# Design review: a minibinder against a putative Corynebacterium sensory transduction regulator

The starting design is a 66-residue minibinder that lays its first and third helices against a largely helical face of a putative bacterial sensory transduction regulator from Corynebacterium.

Target: MNLERLKKILEAEDTDHVTHGPDTLKLPAETASLFITIDHESKLLRFKSQWTWIGLKPKKKAKLRRRVHTLNYDGWLSGCFTDVTRPDEISVYTTYDWPIDIEFTDEQISDMLLYVFQCCLEIQQTLEKKFPNYIREQS

Starting design: SLEEEERLIMIKILKKAVKKIEKSGKEPTPDEKRIIKLYKRVLKDDWSQEESMFALNFFKPFMILN

Predicted structure:
Amino acid sequence: MNLERLKKILEAEDTDHVTHGPDTLKLPAETASLFITIDHESKLLRFKSQWTWIGLKPKKKAKLRRRVHTLNYDGWLSGCFTDVTRPDEISVYTTYDWPIDIEFTDEQISDMLLYVFQCCLEIQQTLEKKFPNYIREQS
Amino acid sequence: SLEEEERLIMIKILKKAVKKIEKSGKEPTPDEKRIIKLYKRVLKDDWSQEESMFALNFFKPFMILN
Repeated sequence: MNLERLKKILEAEDTDHVTHGPDTLKLPAETASLFITIDHESKLLRFKSQWTWIGLKPKKKAKLRRRVHTLNYDGWLSGCFTDVTRPDEISVYTTYDWPIDIEFTDEQISDMLLYVFQCCLEIQQTLEKKFPNYIREQS
Repeated sequence: SLEEEERLIMIKILKKAVKKIEKSGKEPTPDEKRIIKLYKRVLKDDWSQEESMFALNFFKPFMILN
């Protein structure tokens, strides 16, 4: 597994991507881009996205946390969390780690890449429908 | 838009699923028939998020990791 192999698979699937470091690709998206990192040490393909609401009132923050909790329970991806390091902000993270300690075909990798990307977009839409107008990246 | 981004990726997923169904050469199952019909509807932008969950659950076994 290496970055060039992932890039060729994404090109064959006509899926936009940008190199974001020696072992990281960025899949652009309007709400939050999906970052894909090859962790050679852990033998994992790591998927992460993150986006932020600004100005949610305490009741809305609590509702967002509960909704994110149910998304984790519903089993969309390996993890969906919130982070409130600043009092007027709340961020949502999506994570998924795929073991790459065995050989996979390009078709298997392609299927997984598309699946994880779609799951991330579905989570983004689910949350934006309920919590509109506060996404820090764009309105 | 986010909805259009979802639609474009879902089209790729459903296209792969339909190709796998057709490769089998067998009569499609009821769920496989739903996938084929959903692909045609997604191409016409006539679908919902609830239908996307069905498609994703159908597609998940092809990933082999779960």

Binder helix 1 follows the target helix from E107 to E128, with its N-terminal end beside the target loop at A29 and E30. Binder helix 3 lies alongside, covering target W76, W98 and Y115. Every structure here, like every gain, loss or tie, is a computational estimate rather than a measurement. Each round edits the binder and is compared with the running best, initially the starting design.

1. K16Y is predicted to be very harmful. Binder K16, in helix 1, forms salt bridges with target E13 and D111, hydrogen-bonds to S110 and rests against L114. The variant cannot be placed reliably on the target, so its contacts are unknown. A bulky, neutral ring is probably a poor substitute for a flexible cation in this acidic patch.

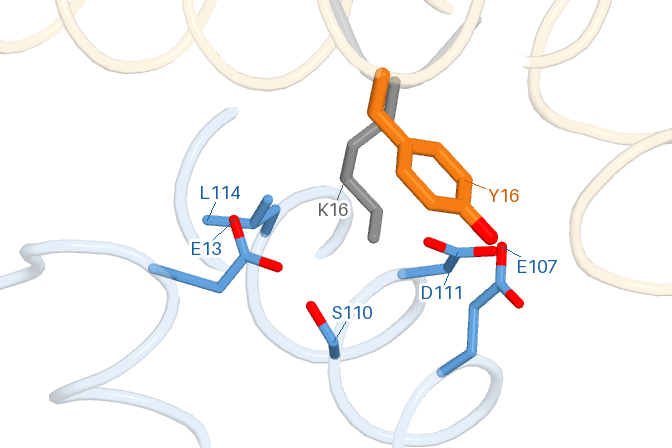
K16Y overlaid on the earlier pose, with the old side chain gray, the new one orange, and target E13, E107, S110, D111 and L114 blue. Each close-up shows one of several predicted models, with close polar atoms joined by dashes; the text goes by what most predictions agree on, which may be fewer bonds.

2. E6S comes out ahead in the prediction and becomes the running best. The helix 1 glutamate lies against target L121, E122 and Q125, putting two negative charges close together. Serine keeps the backbone hydrogen bond to target Q118 and uses its side chain to hydrogen-bond with Q118, E122 and Q125. Relief of the repulsion with E122 is the likely benefit.

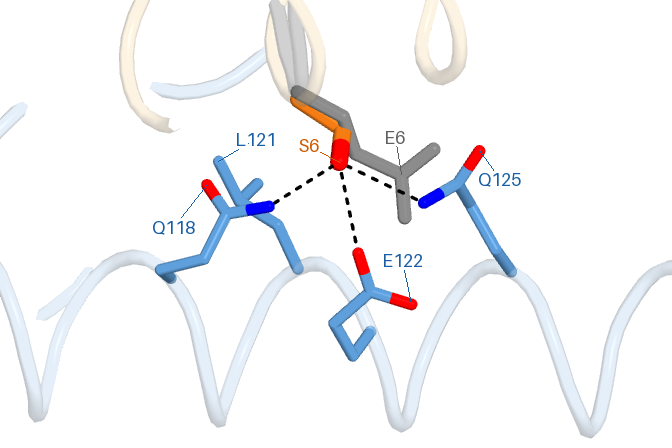
E6S beside target Q118, L121, E122 and Q125.

3. With S6D, predicted affinity falls sharply. Serine's hydrogen bonds give way to a complex with no dependable arrangement. Aspartate presumably restores the conflict with target E122, on a shorter side chain that has less freedom than glutamate to turn away.

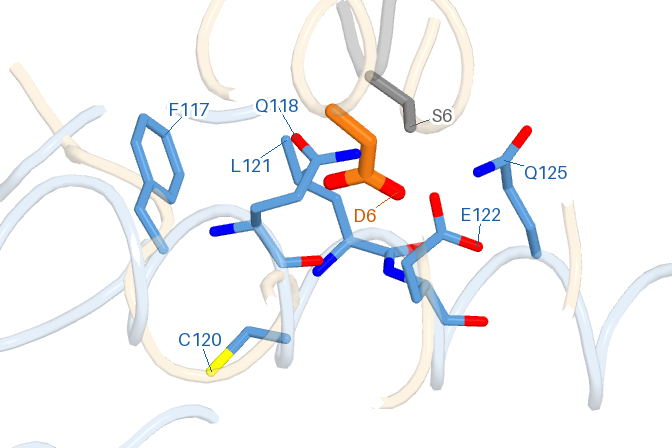
S6D overlaid on the earlier pose, near target Q118, L121, E122 and Q125.

4. K60I is predicted to be harmless but no better, and is not kept. The helix 3 lysine touches target Y115, while isoleucine reaches W98 too, and binder I64 gains contact with target D111 and M112. Meanwhile binder K20 loses its salt bridges to target E107 and D111, and binder K16 its hydrogen bond to target S110. These gains and losses may cancel.

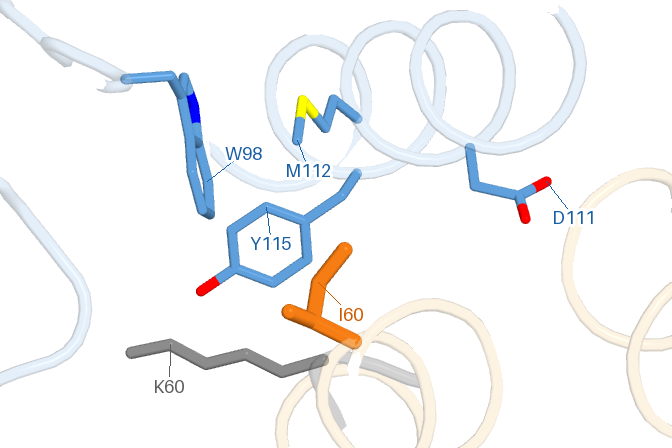
K60I with target W98, D111, M112 and Y115.

5. L56A ranks lower. From helix 3, leucine nestles among target W76, Y115, Q118 and C119, whereas alanine only grazes the first three. The methyl group seems too small to fill this largely hydrophobic hollow.

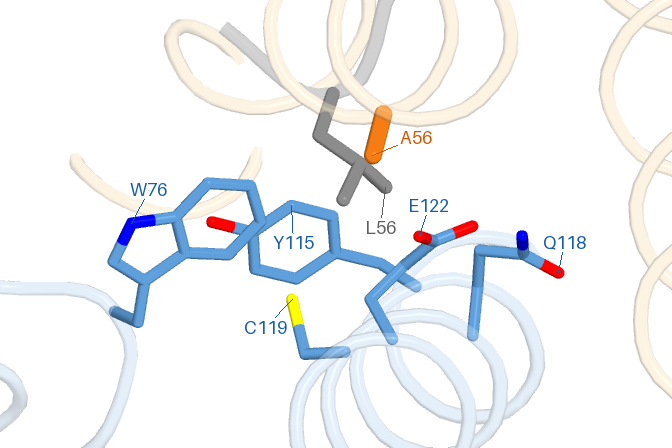
L56A among target W76, Y115, Q118 and C119.

6. I13V leaves predicted affinity about level, so isoleucine stays. Valine retains this helix 1 position's contact with target L114 but no longer reaches Q118. Binder K16 adds a salt bridge to target E107 and closer contact with S110 and D111, which may offset the loss.

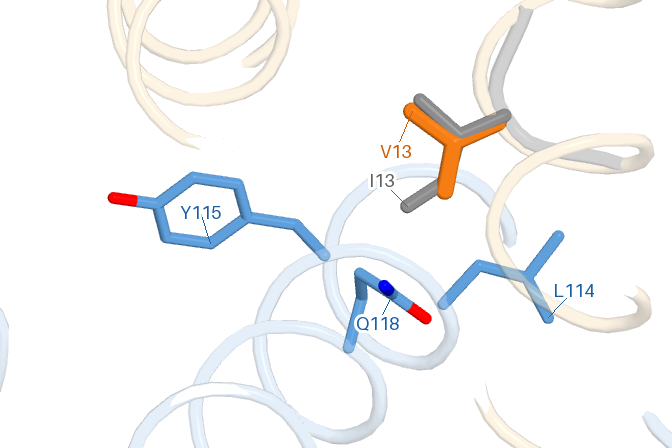
I13V next to target L114, Y115 and Q118.

7. W47H ties with the running best in the prediction and is not carried forward. Either ring at this binder loop position merely brushes target Q118 and E122, suggesting that the interface depends little on it.

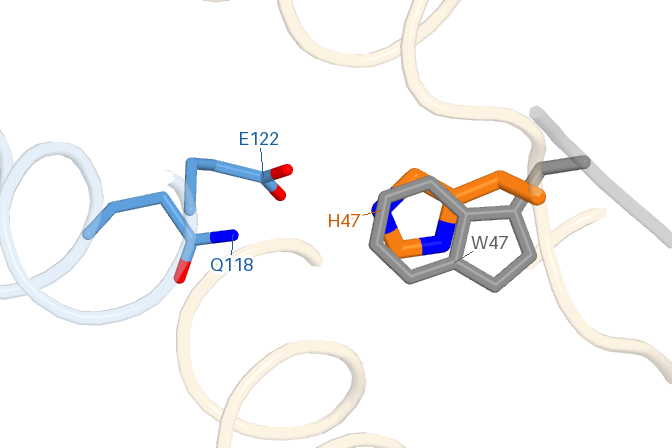
W47H near target Q118 and E122.

8. I9L is predicted to diminish binding. The helix 1 isoleucine sits against target F117, Q118 and L121. Leucine keeps these and adds L114, while binder L2 loses touch with target E128. The contacts do not readily explain the drop, though the differently branched side chain may fit less comfortably.

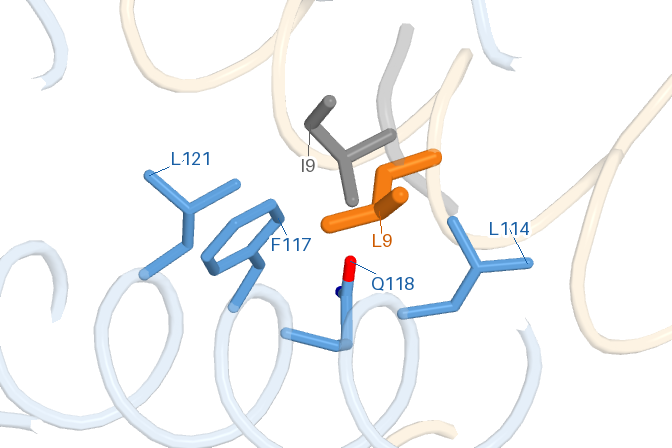
I9L against target L114, F117, Q118 and L121.

9. S52E comes out far behind in the prediction. The helix 3 serine hydrogen-bonds to target E122, whereas glutamate bonds to Q118 and brings its own negative charge next to E122. Binder E5 also loses its hold on the target loop at A29 and E30, although binder L2 gains a backbone hydrogen bond to target Q125. Trading a hydrogen bond with E122 for repulsion is the probable cause.

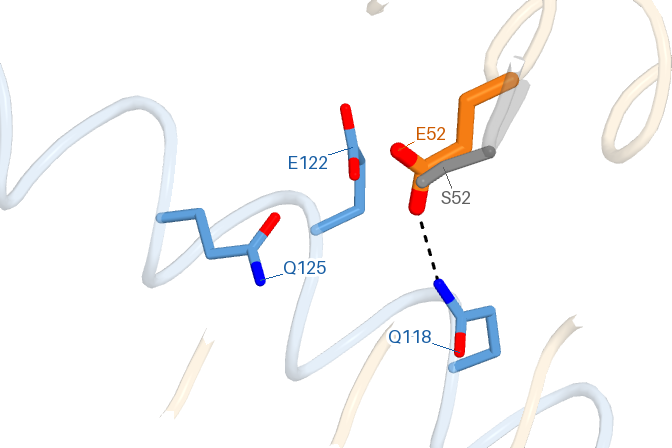
S52E beside target Q118, E122 and Q125.

10. K16H ranks much lower. Histidine makes only a hydrogen bond to target D111, in place of lysine's salt bridges to E13 and D111 and its contacts with S110 and L114. Binder L2 and E5 shed contacts as well. Together with K16Y, this suggests that the site needs lysine's reach and positive charge, which a short, mostly neutral histidine lacks.

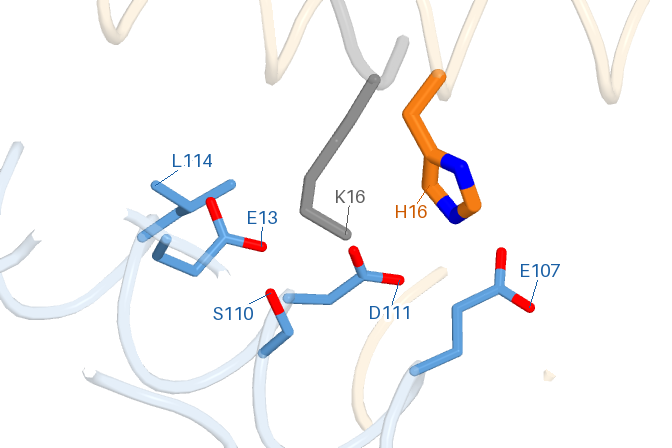
K16H with target E13, E107, S110, D111 and L114.

11. Predicted affinity falls with F59G. The phenyl ring lies against target D111 and Y115, and glycine makes no lasting contact. Binder K16 gains a salt bridge to target E107, but the lost surface, and perhaps glycine's tendency to loosen helix 3, appear to matter more.

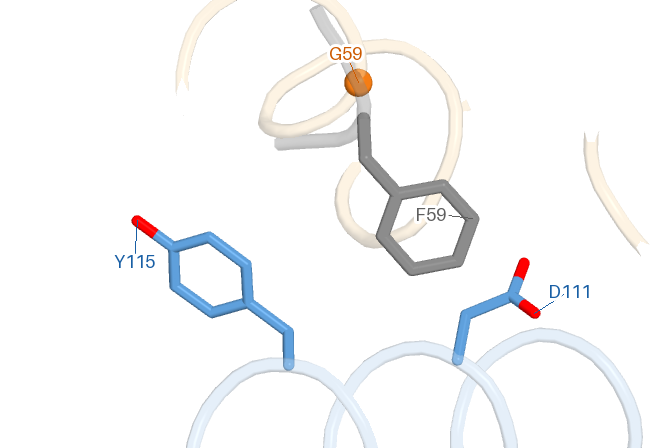
F59G near target D111 and Y115.

12. L2D is predicted to be harmful. At the start of helix 1, leucine leans on target Q124, Q125 and E128. Aspartate shifts toward the target loop and hydrogen-bonds with E30 and T31, while binder E5 loses contacts there. The new carboxylate lies close to both target E30 and E128, so repulsion and the loss of leucine's packing plausibly outweigh the added bonds.

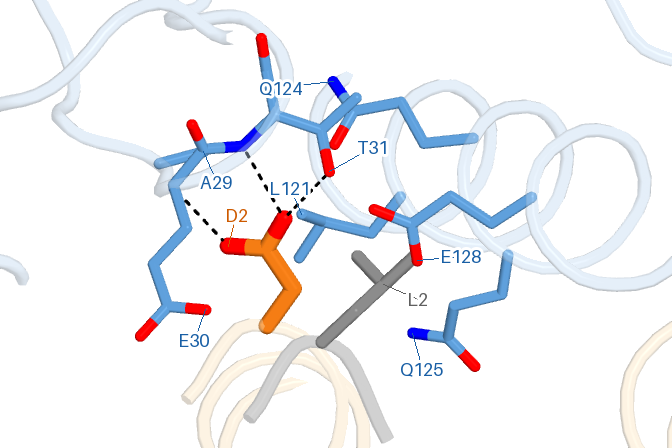
L2D with target A29, E30, T31, Q124, Q125 and E128.

13. K12V comes out behind in the prediction. Both side chains touch target L114 from helix 1, but valine cannot make lysine's hydrogen bond to the backbone of target D14. Binder K16 also loses its links to target E13 and S110, hinting that the neighboring lysines hold this edge of the interface together.

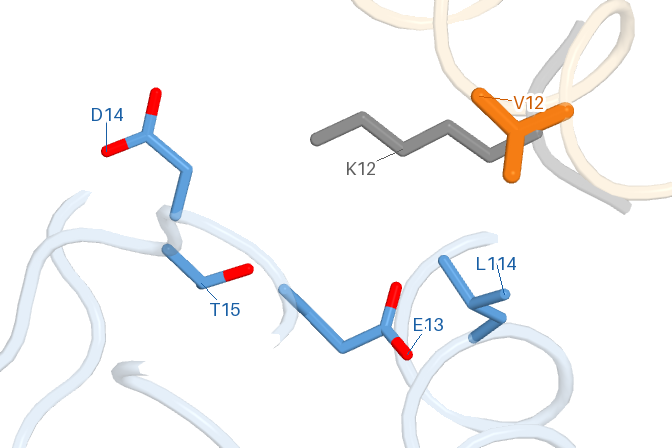
K12V beside target E13, D14, T15 and L114.

14. I13R is predicted to diminish binding greatly. Arginine keeps target L114 and loses Q118, but so does the harmless valine, so that loss alone is no explanation. Here binder K12 and K16 also come away from target L114, and binder F59 from target D111, although binder P61 gains contact with target Y115. The long, charged side chain probably disturbs its neighbors where a compact hydrophobic one fits.

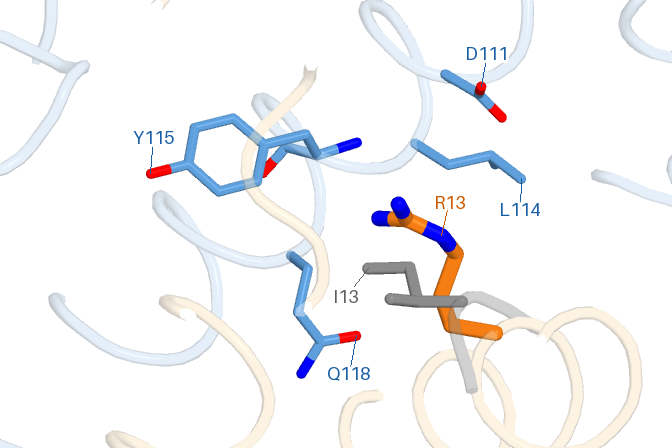
I13R among target D111, L114, Y115 and Q118.

15. S6N is predicted to be neutral, and serine stays. Asparagine keeps the backbone hydrogen bond to target Q118 and the bond to Q125, exchanging serine's other bonds for contact with L121 and Q125. That both uncharged residues rank above both acids supports charge as the deciding factor here.

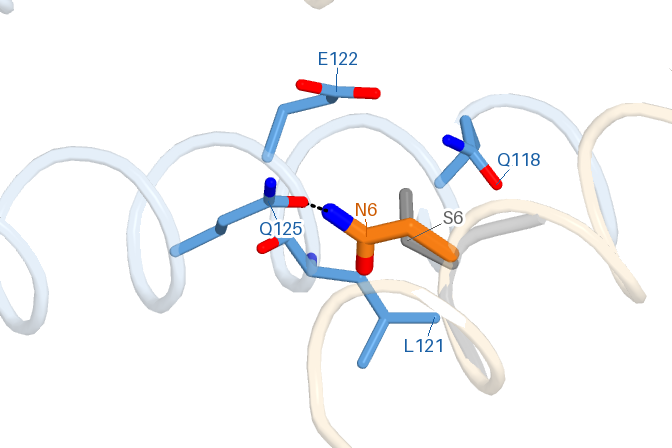
S6N next to target Q118, L121, E122 and Q125.

16. L56Y ranks far lower. Leucine fits among target W76, Y115, Q118 and C119, but the tyrosine variant yields no trustworthy placement from which to read contacts. Its larger, polar-tipped ring may overfill the hollow that alanine underfills.

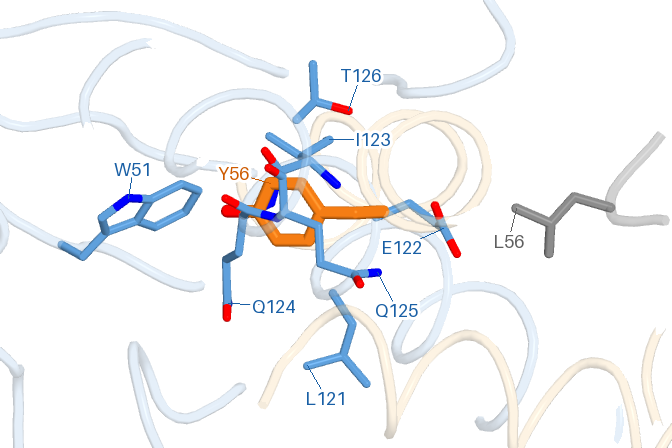
L56Y overlaid on the earlier pose, with target W51 and L121 through T126.

17. F62L is predicted to boost binding and becomes the running best. The helix 3 phenylalanine only skims target D111, and leucine has no persistent target contact, so the contacts do not explain the gain. An effect on the binder's own helix or packing is possible.

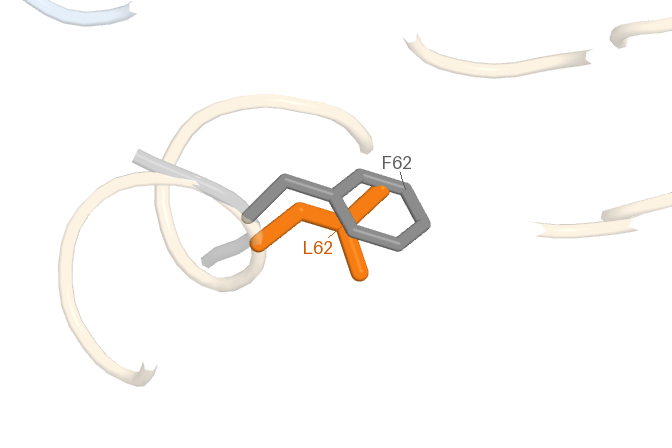
F62L, with no target residue close enough to be drawn.

The overall best design is E6S+F62L, which ranks far higher than the start and has a confidently predicted interface.

Final design: SLEEESRLIMIKILKKAVKKIEKSGKEPTPDEKRIIKLYKRVLKDDWSQEESMFALNFFKPLMILN

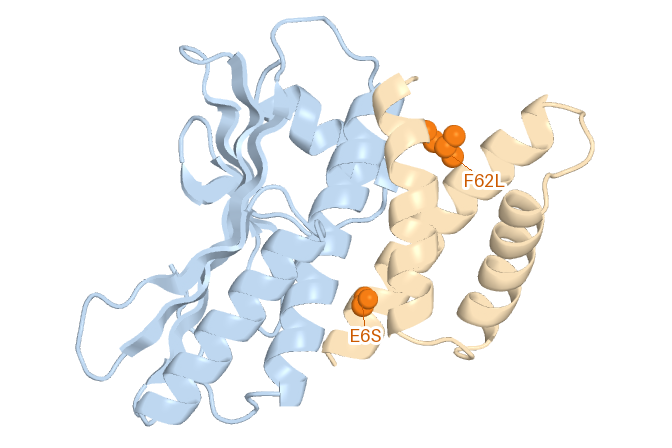
The final complex, with the target pale blue, the binder pale orange and the E6S+F62L side chains as orange spheres.

The predictions favor a binder with a hydrophobic center and edges suited to an acidic target. At the center, binder I9 and I13 cover target L114, F117, Q118 and L121. Position 9 prefers isoleucine to leucine, and position 13 accepts isoleucine or valine but not arginine. Binder position 56 does best with a medium-sized hydrophobic side chain, leucine outranking both alanine and tyrosine. Binder L2 and F59 are also worth keeping, although each is compared with only one alternative.

At the edges, the predictions favor lysine at binder position 16, facing target E13 and D111, and at position 12, reaching the target loop around D14. Near target E122 they favor small, uncharged polar side chains: serine or asparagine at binder position 6, and serine at 52. Binder positions 47 and 60 tolerate the edits tried, and 62 prefers leucine to phenylalanine. The main things to avoid are acids at binder positions 2, 6 and 52, rings in place of K16, and large changes of size in the hydrophobic center.